Interviewer: How does a small protein grip a surface that mixes exposed strand backbone, greasy side chains and scattered charges? That is the problem posed by this site on a phage tail fiber protein from Maridesulfovibrio.

The target sequence is: MDTCKSVYLKDKLAAHVLKGVVYQPPEKVWLALFCSGILETDSEAVKLQKNGAIMAALRIGDLVAAKELPLSSNYERQQILFGSNPVNGKLLNSEEVRFPQFTSDAGLVSHFAVMDSFTEGSVLYFGQLELSRLVYMGDTFHVRLETLSIEDG

The starting minibinder, 70 residues long, is: GRVRARLRSYVIIDEKHDIEYDDEVEAQLSLAQRKRYREFMRRLAEAGLLTRENASEYARRFLAAERARQ

The two are predicted to dock like this:
Amino acid sequence: MDTCKSVYLKDKLAAHVLKGVVYQPPEKVWLALFCSGILETDSEAVKLQKNGAIMAALRIGDLVAAKELPLSSNYERQQILFGSNPVNGKLLNSEEVRFPQFTSDAGLVSHFAVMDSFTEGSVLYFGQLELSRLVYMGDTFHVRLETLSIEDG
Amino acid sequence: GRVRARLRSYVIIDEKHDIEYDDEVEAQLSLAQRKRYREFMRRLAEAGLLTRENASEYARRFLAAERARQ
């Protein structure tokens, strides 16, 4: 079930490892957030469809279709620090990730991605939040230490 | 190969009212109930009744009241 690595990253890694094409890793990686638009009144089928659409968009790096949170809400991607070396292909954030205070409602934040740039750029890894969270104006979104993991098995 | 990306724990903080919304509490609530929970906690803070020491007890009272409504 390889559902969290983007097409961009898959192609870069394959070309690098198997064809010897140079891949320049990003100096910093960034956490991005996305809003599914799932409504409480949506049927289970519609909720699954909305989730699937965002996952499909993230896989191909279509950030507009994936519904990245708007910059107008004071949202900015935040750097992730992976301070330790991988253990069996697994990395954990070594510091908390702290988003700026929102200046408008963000809605139900449901998905995340690891990006190779502060703005624009490519999706590397992505996933669904284990618990989607309502985020209102005036809130901050806070990722606790060692709770963001990327595992390549 | 299998690749997993997981974001397991995160906190929403209302900095104006100094309220931390616990994911363990919200995991037990529907979306409608979470909206009411956020309102409940904000009203307590605005009334000057919410402290760091009593926040967990108010969250437990909210959970109990919502269970009783079901």
């Amino acid at each position: 079930m390889d559902t969290c690595k983007s097409v961009y990253l898959k192609d870069k890694l394959a070309a690098h490892v198997l064809k010897g094409v140079v891949y320049q890793p990003p100096e910093k990686v960034w956490l991005a957030l996305f809003c599914s638009g799932i409504l409480e009144t949506d049927s289970e089928a519609v909720k699954l469809q909305k989730n699937g659409a965002i996952m499909a968009a993230l896989r191909i790096g279509d950030l507009v279709a994936a519904k990245e949170l708007p910059l107008s809400s004071n949202y900015e991607r935040q750097q992730i620090l992976f301070g330790s070396n991988p253990v069996n292909g697994k990395l954990l954030n070594s510091e908390e990730v702290r988003f700026p205070q929102f200046t408008s409602d963000a809605g139900l934040v449901s998905h995340f991605a690891v990006m190779d740039s502060f703005t624009e750029g490519s999706v590397l890894y992505f996933g669904q939040l284990e618990l989607s969270r309502l985020v209102y104006m005036g809130d901050t979104f806070h990722v606790r230490l060692e709770t963001l993991s990327i595992e390549d098995g | 190969g299998r690749v997993r990306a997981r974001l397991r724990s995160y906190v929403i903080i209302d900095e104006k009212h100094d309220i931390e919304y616990d994911d363990e509490v919200e995991a037990q609530l529907s979306l409608a109930q979470r909206k009411r929970y956020r309102e409940f906690m904000r009203r307590l803070a605005e009334a000057g009744l919410l402290t760091r020491e009593n926040a967990s007890e108010y969250a437990r009272r909210f959970l109990a009241a919502e269970r009783a409504r079901q």

Designer: The binder pairs its first two strands with the target's backbone and rests two helices on neighboring side chains. Every structure and every effect on binding here is a computed prediction, plausible perhaps, but not measured.

Interviewer: What happens with R to H at position 38, in the binder's second helix?

Designer: It is predicted to weaken binding. The arginine forms a salt bridge with target D139, hydrogen bonds to the backbone of L134 and lies against Y136. Histidine keeps only the Y136 contact, probably because it is shorter and mostly uncharged.

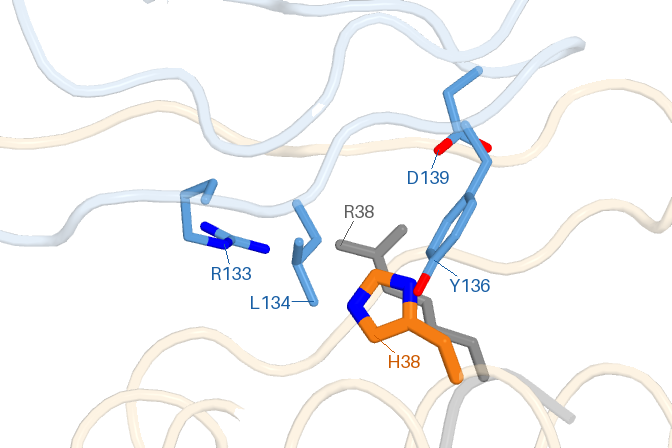
R to H at position 38, with the old side chain gray, the new one orange, and target R133, L134, Y136 and D139 blue. Throughout, dashed lines are the polar contacts of just the one model drawn; the discussion ignores those that don't recur across predictions.

Interviewer: How about L to K at position 7, in the first strand, with L to A at position 31, in the second helix?

Designer: That comes out far behind the start in the prediction. Binder L7 normally sits among target F112, L129, V143 and L148, while L31 meets target E40, L108 and L134. The variant cannot be placed reliably. Charging one hydrophobic contact and shrinking another could both hurt, but their effects cannot be separated.

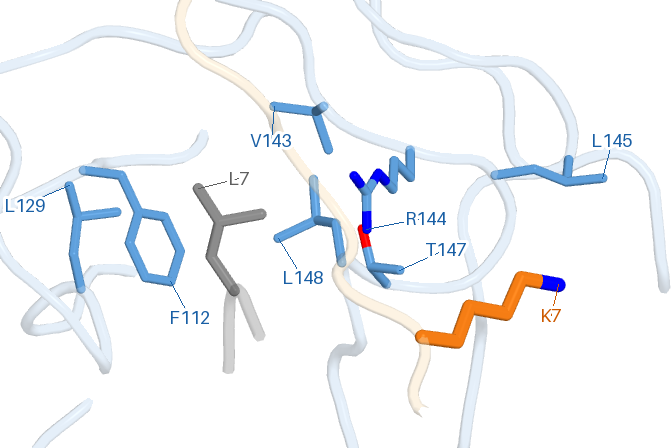
L to K at position 7, laid onto the earlier design's pose, near target F112, L129, V143 and L148.

Interviewer: And L to N at position 7 alone?

Designer: The modelled interaction gets weaker. Asparagine gives up the hydrophobic cluster and instead touches target E130, with a backbone hydrogen bond there. This suggests that the patch around target F112 needs a nonpolar partner.

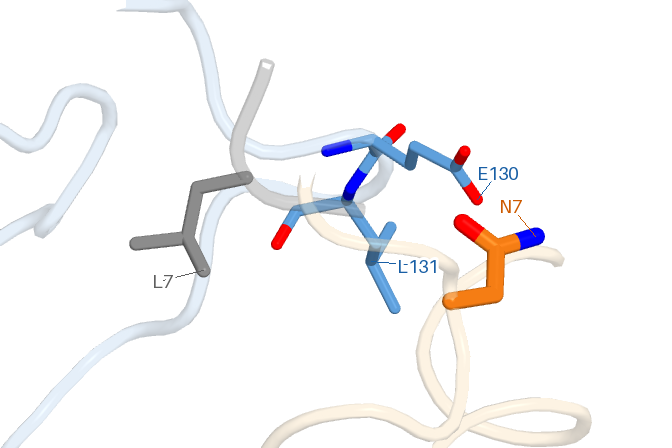
L to N at position 7, with the old binder laid onto the new pose, beside target E130 and L131.

Interviewer: What about S to N at position 9, in the second strand, with E to Q at position 26, in the first helix?

Designer: Together they are predicted to diminish binding. Position 9 still touches target T147 but loses its hydrogen bonds to R144 and T147. Neutral glutamine loses the salt bridge to target R133, although binder D23 picks one up. Either mutation could be responsible.

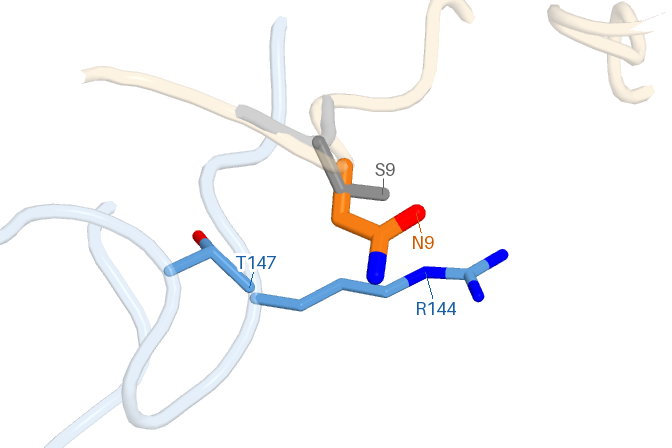
S to N at position 9, beside target R144 and T147.

Interviewer: Suppose the first strand takes A to E at position 5 and R to Y at position 6.

Designer: Predicted binding is about the same, so neither is kept. Glutamate loses alanine's contacts with target C4 and F112, while tyrosine reaches F112 and preserves the backbone pairing with S149. Salt bridges also appear elsewhere, so gains may offset losses.

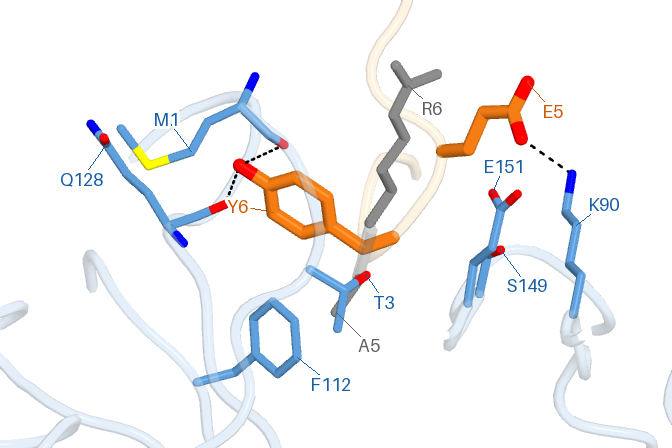
A to E at position 5 and R to Y at position 6, with the old binder laid onto the new pose, near target F112, S149 and E151.

Interviewer: What follows from D to Y at position 14, in the second strand, with E to D at position 26?

Designer: The pair comes out behind in the prediction. Tyrosine removes a negative charge near target D139 but only grazes that residue, and the shorter acid at 26 still pairs with target R133. Meanwhile, binder S9 loses its backbone pairing with target R144, and binder Y10 loses some contacts. Those losses may outweigh new contacts elsewhere.

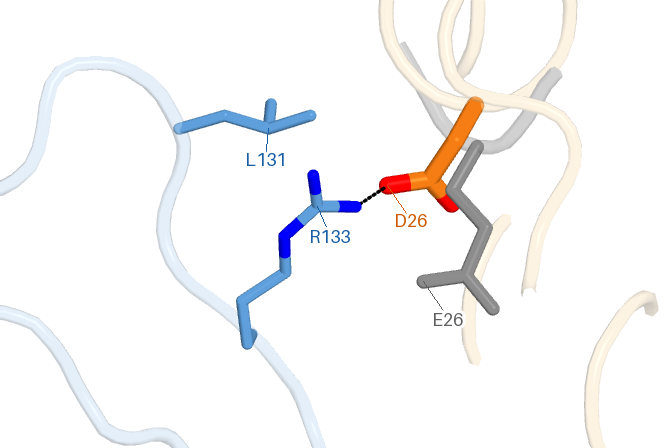
E to D at position 26, beside target L131 and R133.

Interviewer: How does I to L at position 12, in the second strand, fare?

Designer: It is predicted to weaken binding. Both side chains touch target R133 and F141, but leucine trades D139 for V135. Isoleucine branches next to the backbone, which generally suits strands and may fit this surface better.

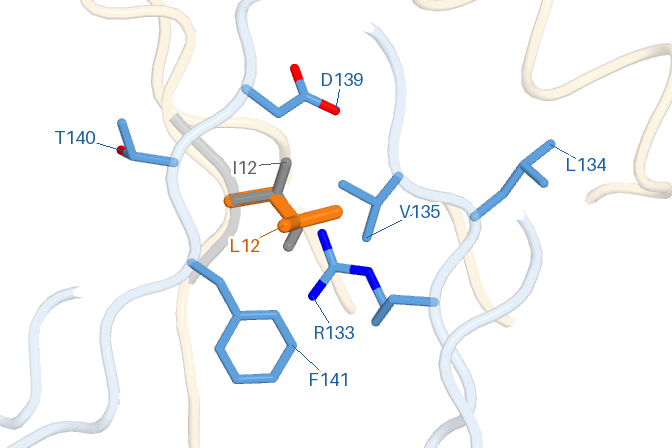
I to L at position 12, among target R133, V135, D139 and F141.

Interviewer: And R to F at position 38?

Designer: The modelled interaction weakens. The ring lies against target L134 and Y136 but cannot supply arginine's hydrogen bond or its salt bridge to D139. As with histidine, packing seems a poor substitute for those polar contacts.

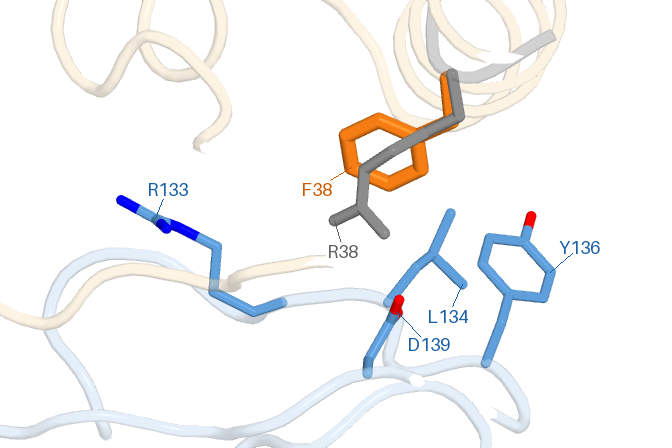
R to F at position 38, near target R133, L134, Y136 and D139.

Interviewer: What does V to K at position 11, in the second strand, do?

Designer: The prediction is essentially level, so valine stays. Backbone pairing with target H142 survives, and lysine lies along both H142 and R144, where valine's side chain meets only R144. The backbone may matter more here than the side chain.

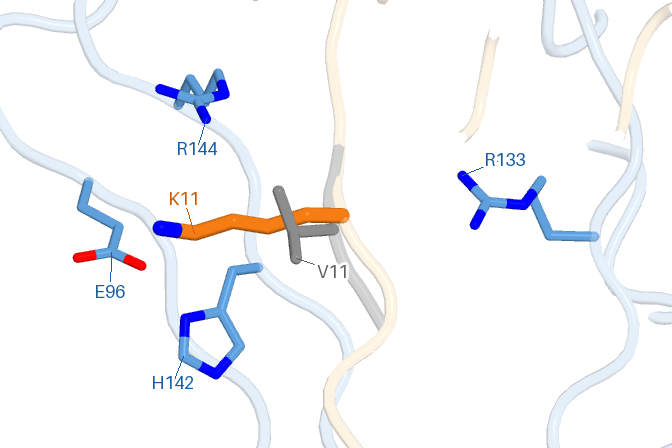
V to K at position 11, near target E96, R133, H142 and R144.

Interviewer: What about R to L at position 6 with L to R at position 31?

Designer: This is predicted to diminish binding sharply, and no dependable bound arrangement emerges. A charged arginine beside target L108 and L134 is a plausible cause, though the mutation at position 6 may contribute.

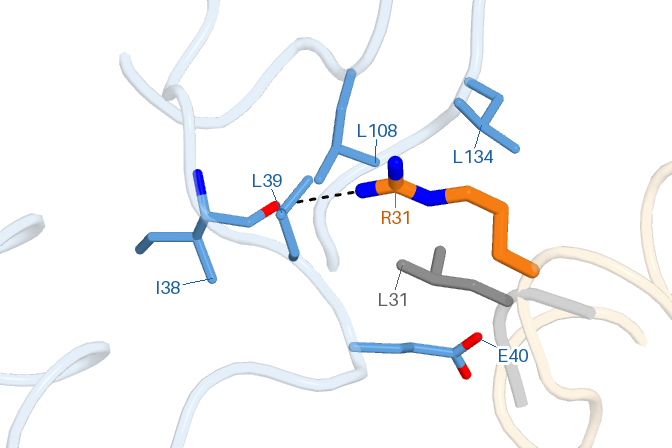
L to R at position 31, near target I38, L39, E40, L108 and L134.

Interviewer: Take E to N at position 15, in the loop after the second strand, with S to G at position 56, in the third helix.

Designer: This comes out ahead in the prediction and becomes the best design so far. Where glutamate simply rests against target T140, asparagine hydrogen bonds to T140 and the backbone of G138, and touches Q101. Position 56 has no lasting target contact either way, so contacts cannot explain any part it plays. Neither mutation can take sole credit.

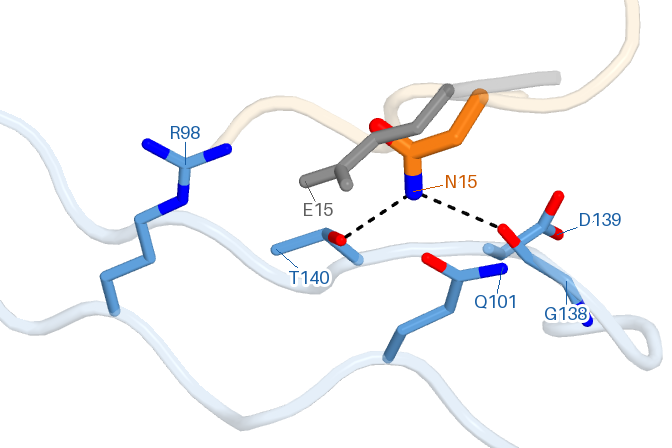
E to N at position 15, near target Q101, G138 and T140.

Interviewer: On that design, what does R to K at position 8, between the first two strands, do?

Designer: Modelled binding hardly moves, and arginine stays. Both residues lie against target E130 and pair with the backbone of T147, so either long, positive side chain appears adequate.

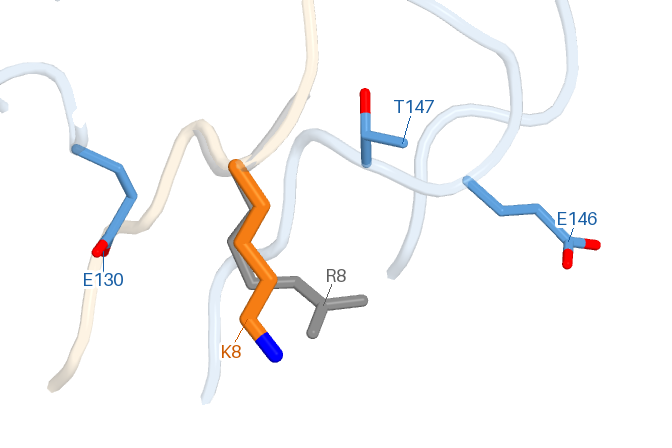
R to K at position 8, beside target E130, E146 and T147.

Interviewer: And Y to L at position 10, in the second strand?

Designer: It is predicted to strengthen binding, and it is carried forward. Leucine keeps the packing against target L129, R133, F141 and V143, while giving up contact with L131 and the hydrogen bonds to the E130 and L131 backbone. Those bonds seem dispensable, and a smaller residue may settle more easily here.

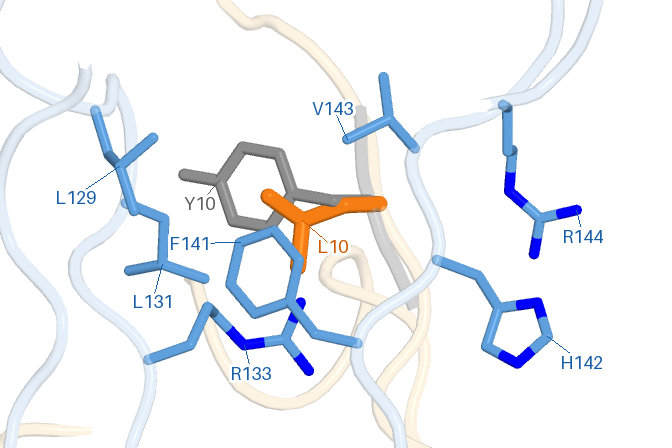
Y to L at position 10, among target L129, L131, R133, F141 and V143.

Interviewer: What if N to E at position 15 now restores the original residue?

Designer: Predicted binding is much the same, so asparagine remains. Glutamate loses the hydrogen bonds to target G138 but gains a salt bridge with R98 and a hydrogen bond to T140. These may be equivalent ways to hold the loop, which cautions against crediting the earlier gain to asparagine alone.

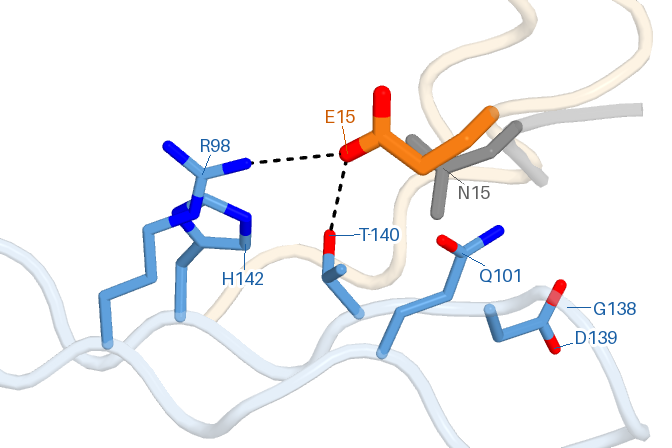
N to E at position 15, near target R98, Q101, G138 and T140.

Interviewer: How about L to A at position 10 with V to K at position 11?

Designer: The pair is predicted to boost binding, giving a new best design so far. Alanine retains only target F141 from leucine's packing, but adds a backbone hydrogen bond to R144 alongside that to R133. Lysine rests on target H142 instead of R144, and binder D23 gains a salt bridge with R144. Less bulk may let the strand seat better, but although lysine alone makes little difference in the starting design, the mutations could cooperate here.

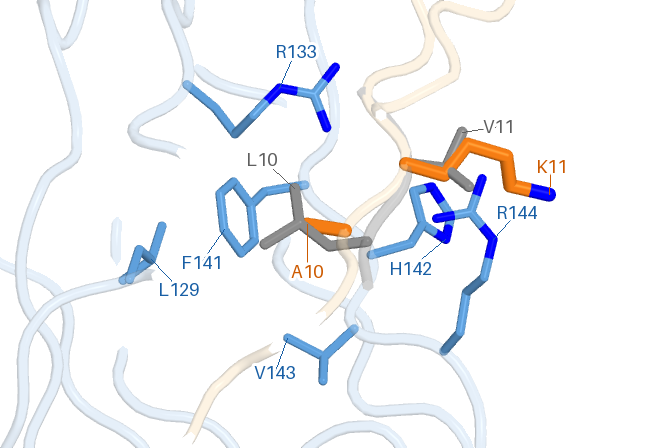
L to A at position 10 and V to K at position 11, near target R133, F141, H142 and R144.

Interviewer: And K to V at position 11 with R to K at position 38?

Designer: The modelled interaction gets weaker, so neither is kept. Lysine at 38 still hydrogen bonds to target L134 and touches Y136, but loses the D139 salt bridge. Valine shifts its packing from target H142 to R144, and binder S9 loses contacts with target R144 and T147. The missing salt bridge echoes the other mutations at 38, though its effect is not isolated here.

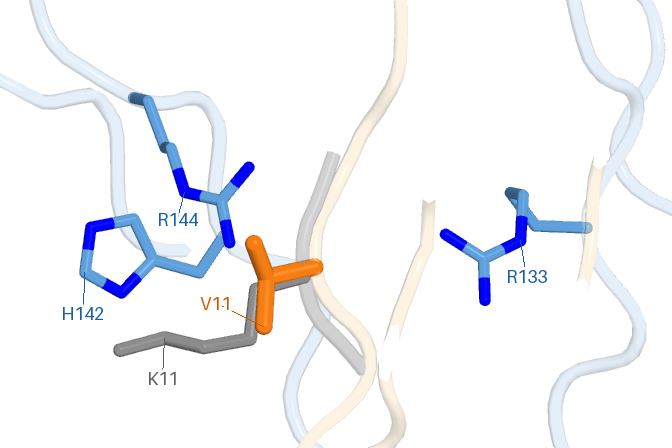
K to V at position 11, beside target R133, H142 and R144.

Interviewer: Which design is best overall?

Designer: The one carrying Y to A at position 10, V to K at position 11, E to N at position 15 and S to G at position 56. It comes out far ahead of the start in the prediction, with a confidently modelled interface.

Its sequence is: GRVRARLRSAKIIDNKHDIEYDDEVEAQLSLAQRKRYREFMRRLAEAGLLTRENAGEYARRFLAAERARQ

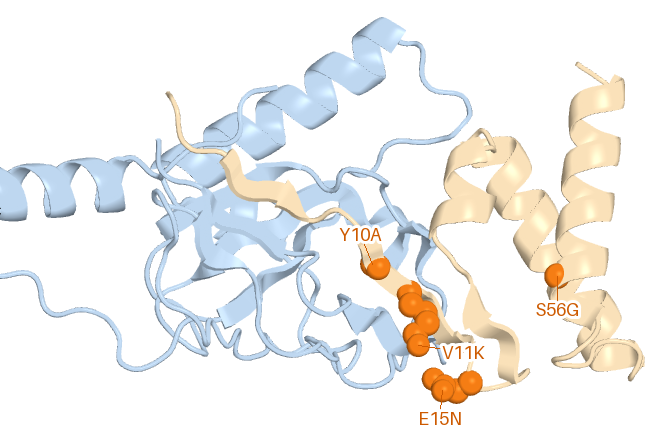
The whole final complex, with the target pale blue, the binder pale orange and the side chains that differ from the start as orange spheres.

Interviewer: So what does this target want from a binder?

Designer: The predictions favor strands that pair with the target's backbone at T140, H142, S149 and E151, supported by well-fitted nonpolar side chains. On the binder, that means leucine at 7 for the hydrophobic cluster, isoleucine at 12 and probably leucine at 31, although 31 only changes alongside other positions. Position 10 does better with something smaller than tyrosine.

Around that core, they favor arginine at 38, reaching target D139, and tentatively serine at 9 and glutamate at 26, facing target R144 and R133 respectively. Binder positions 8, 11 and 15 tolerate some variation. They argue against polar residues at 7, a shortened or charged side chain at 31, and assuming that a similar residue, such as leucine for isoleucine, will fit equally well.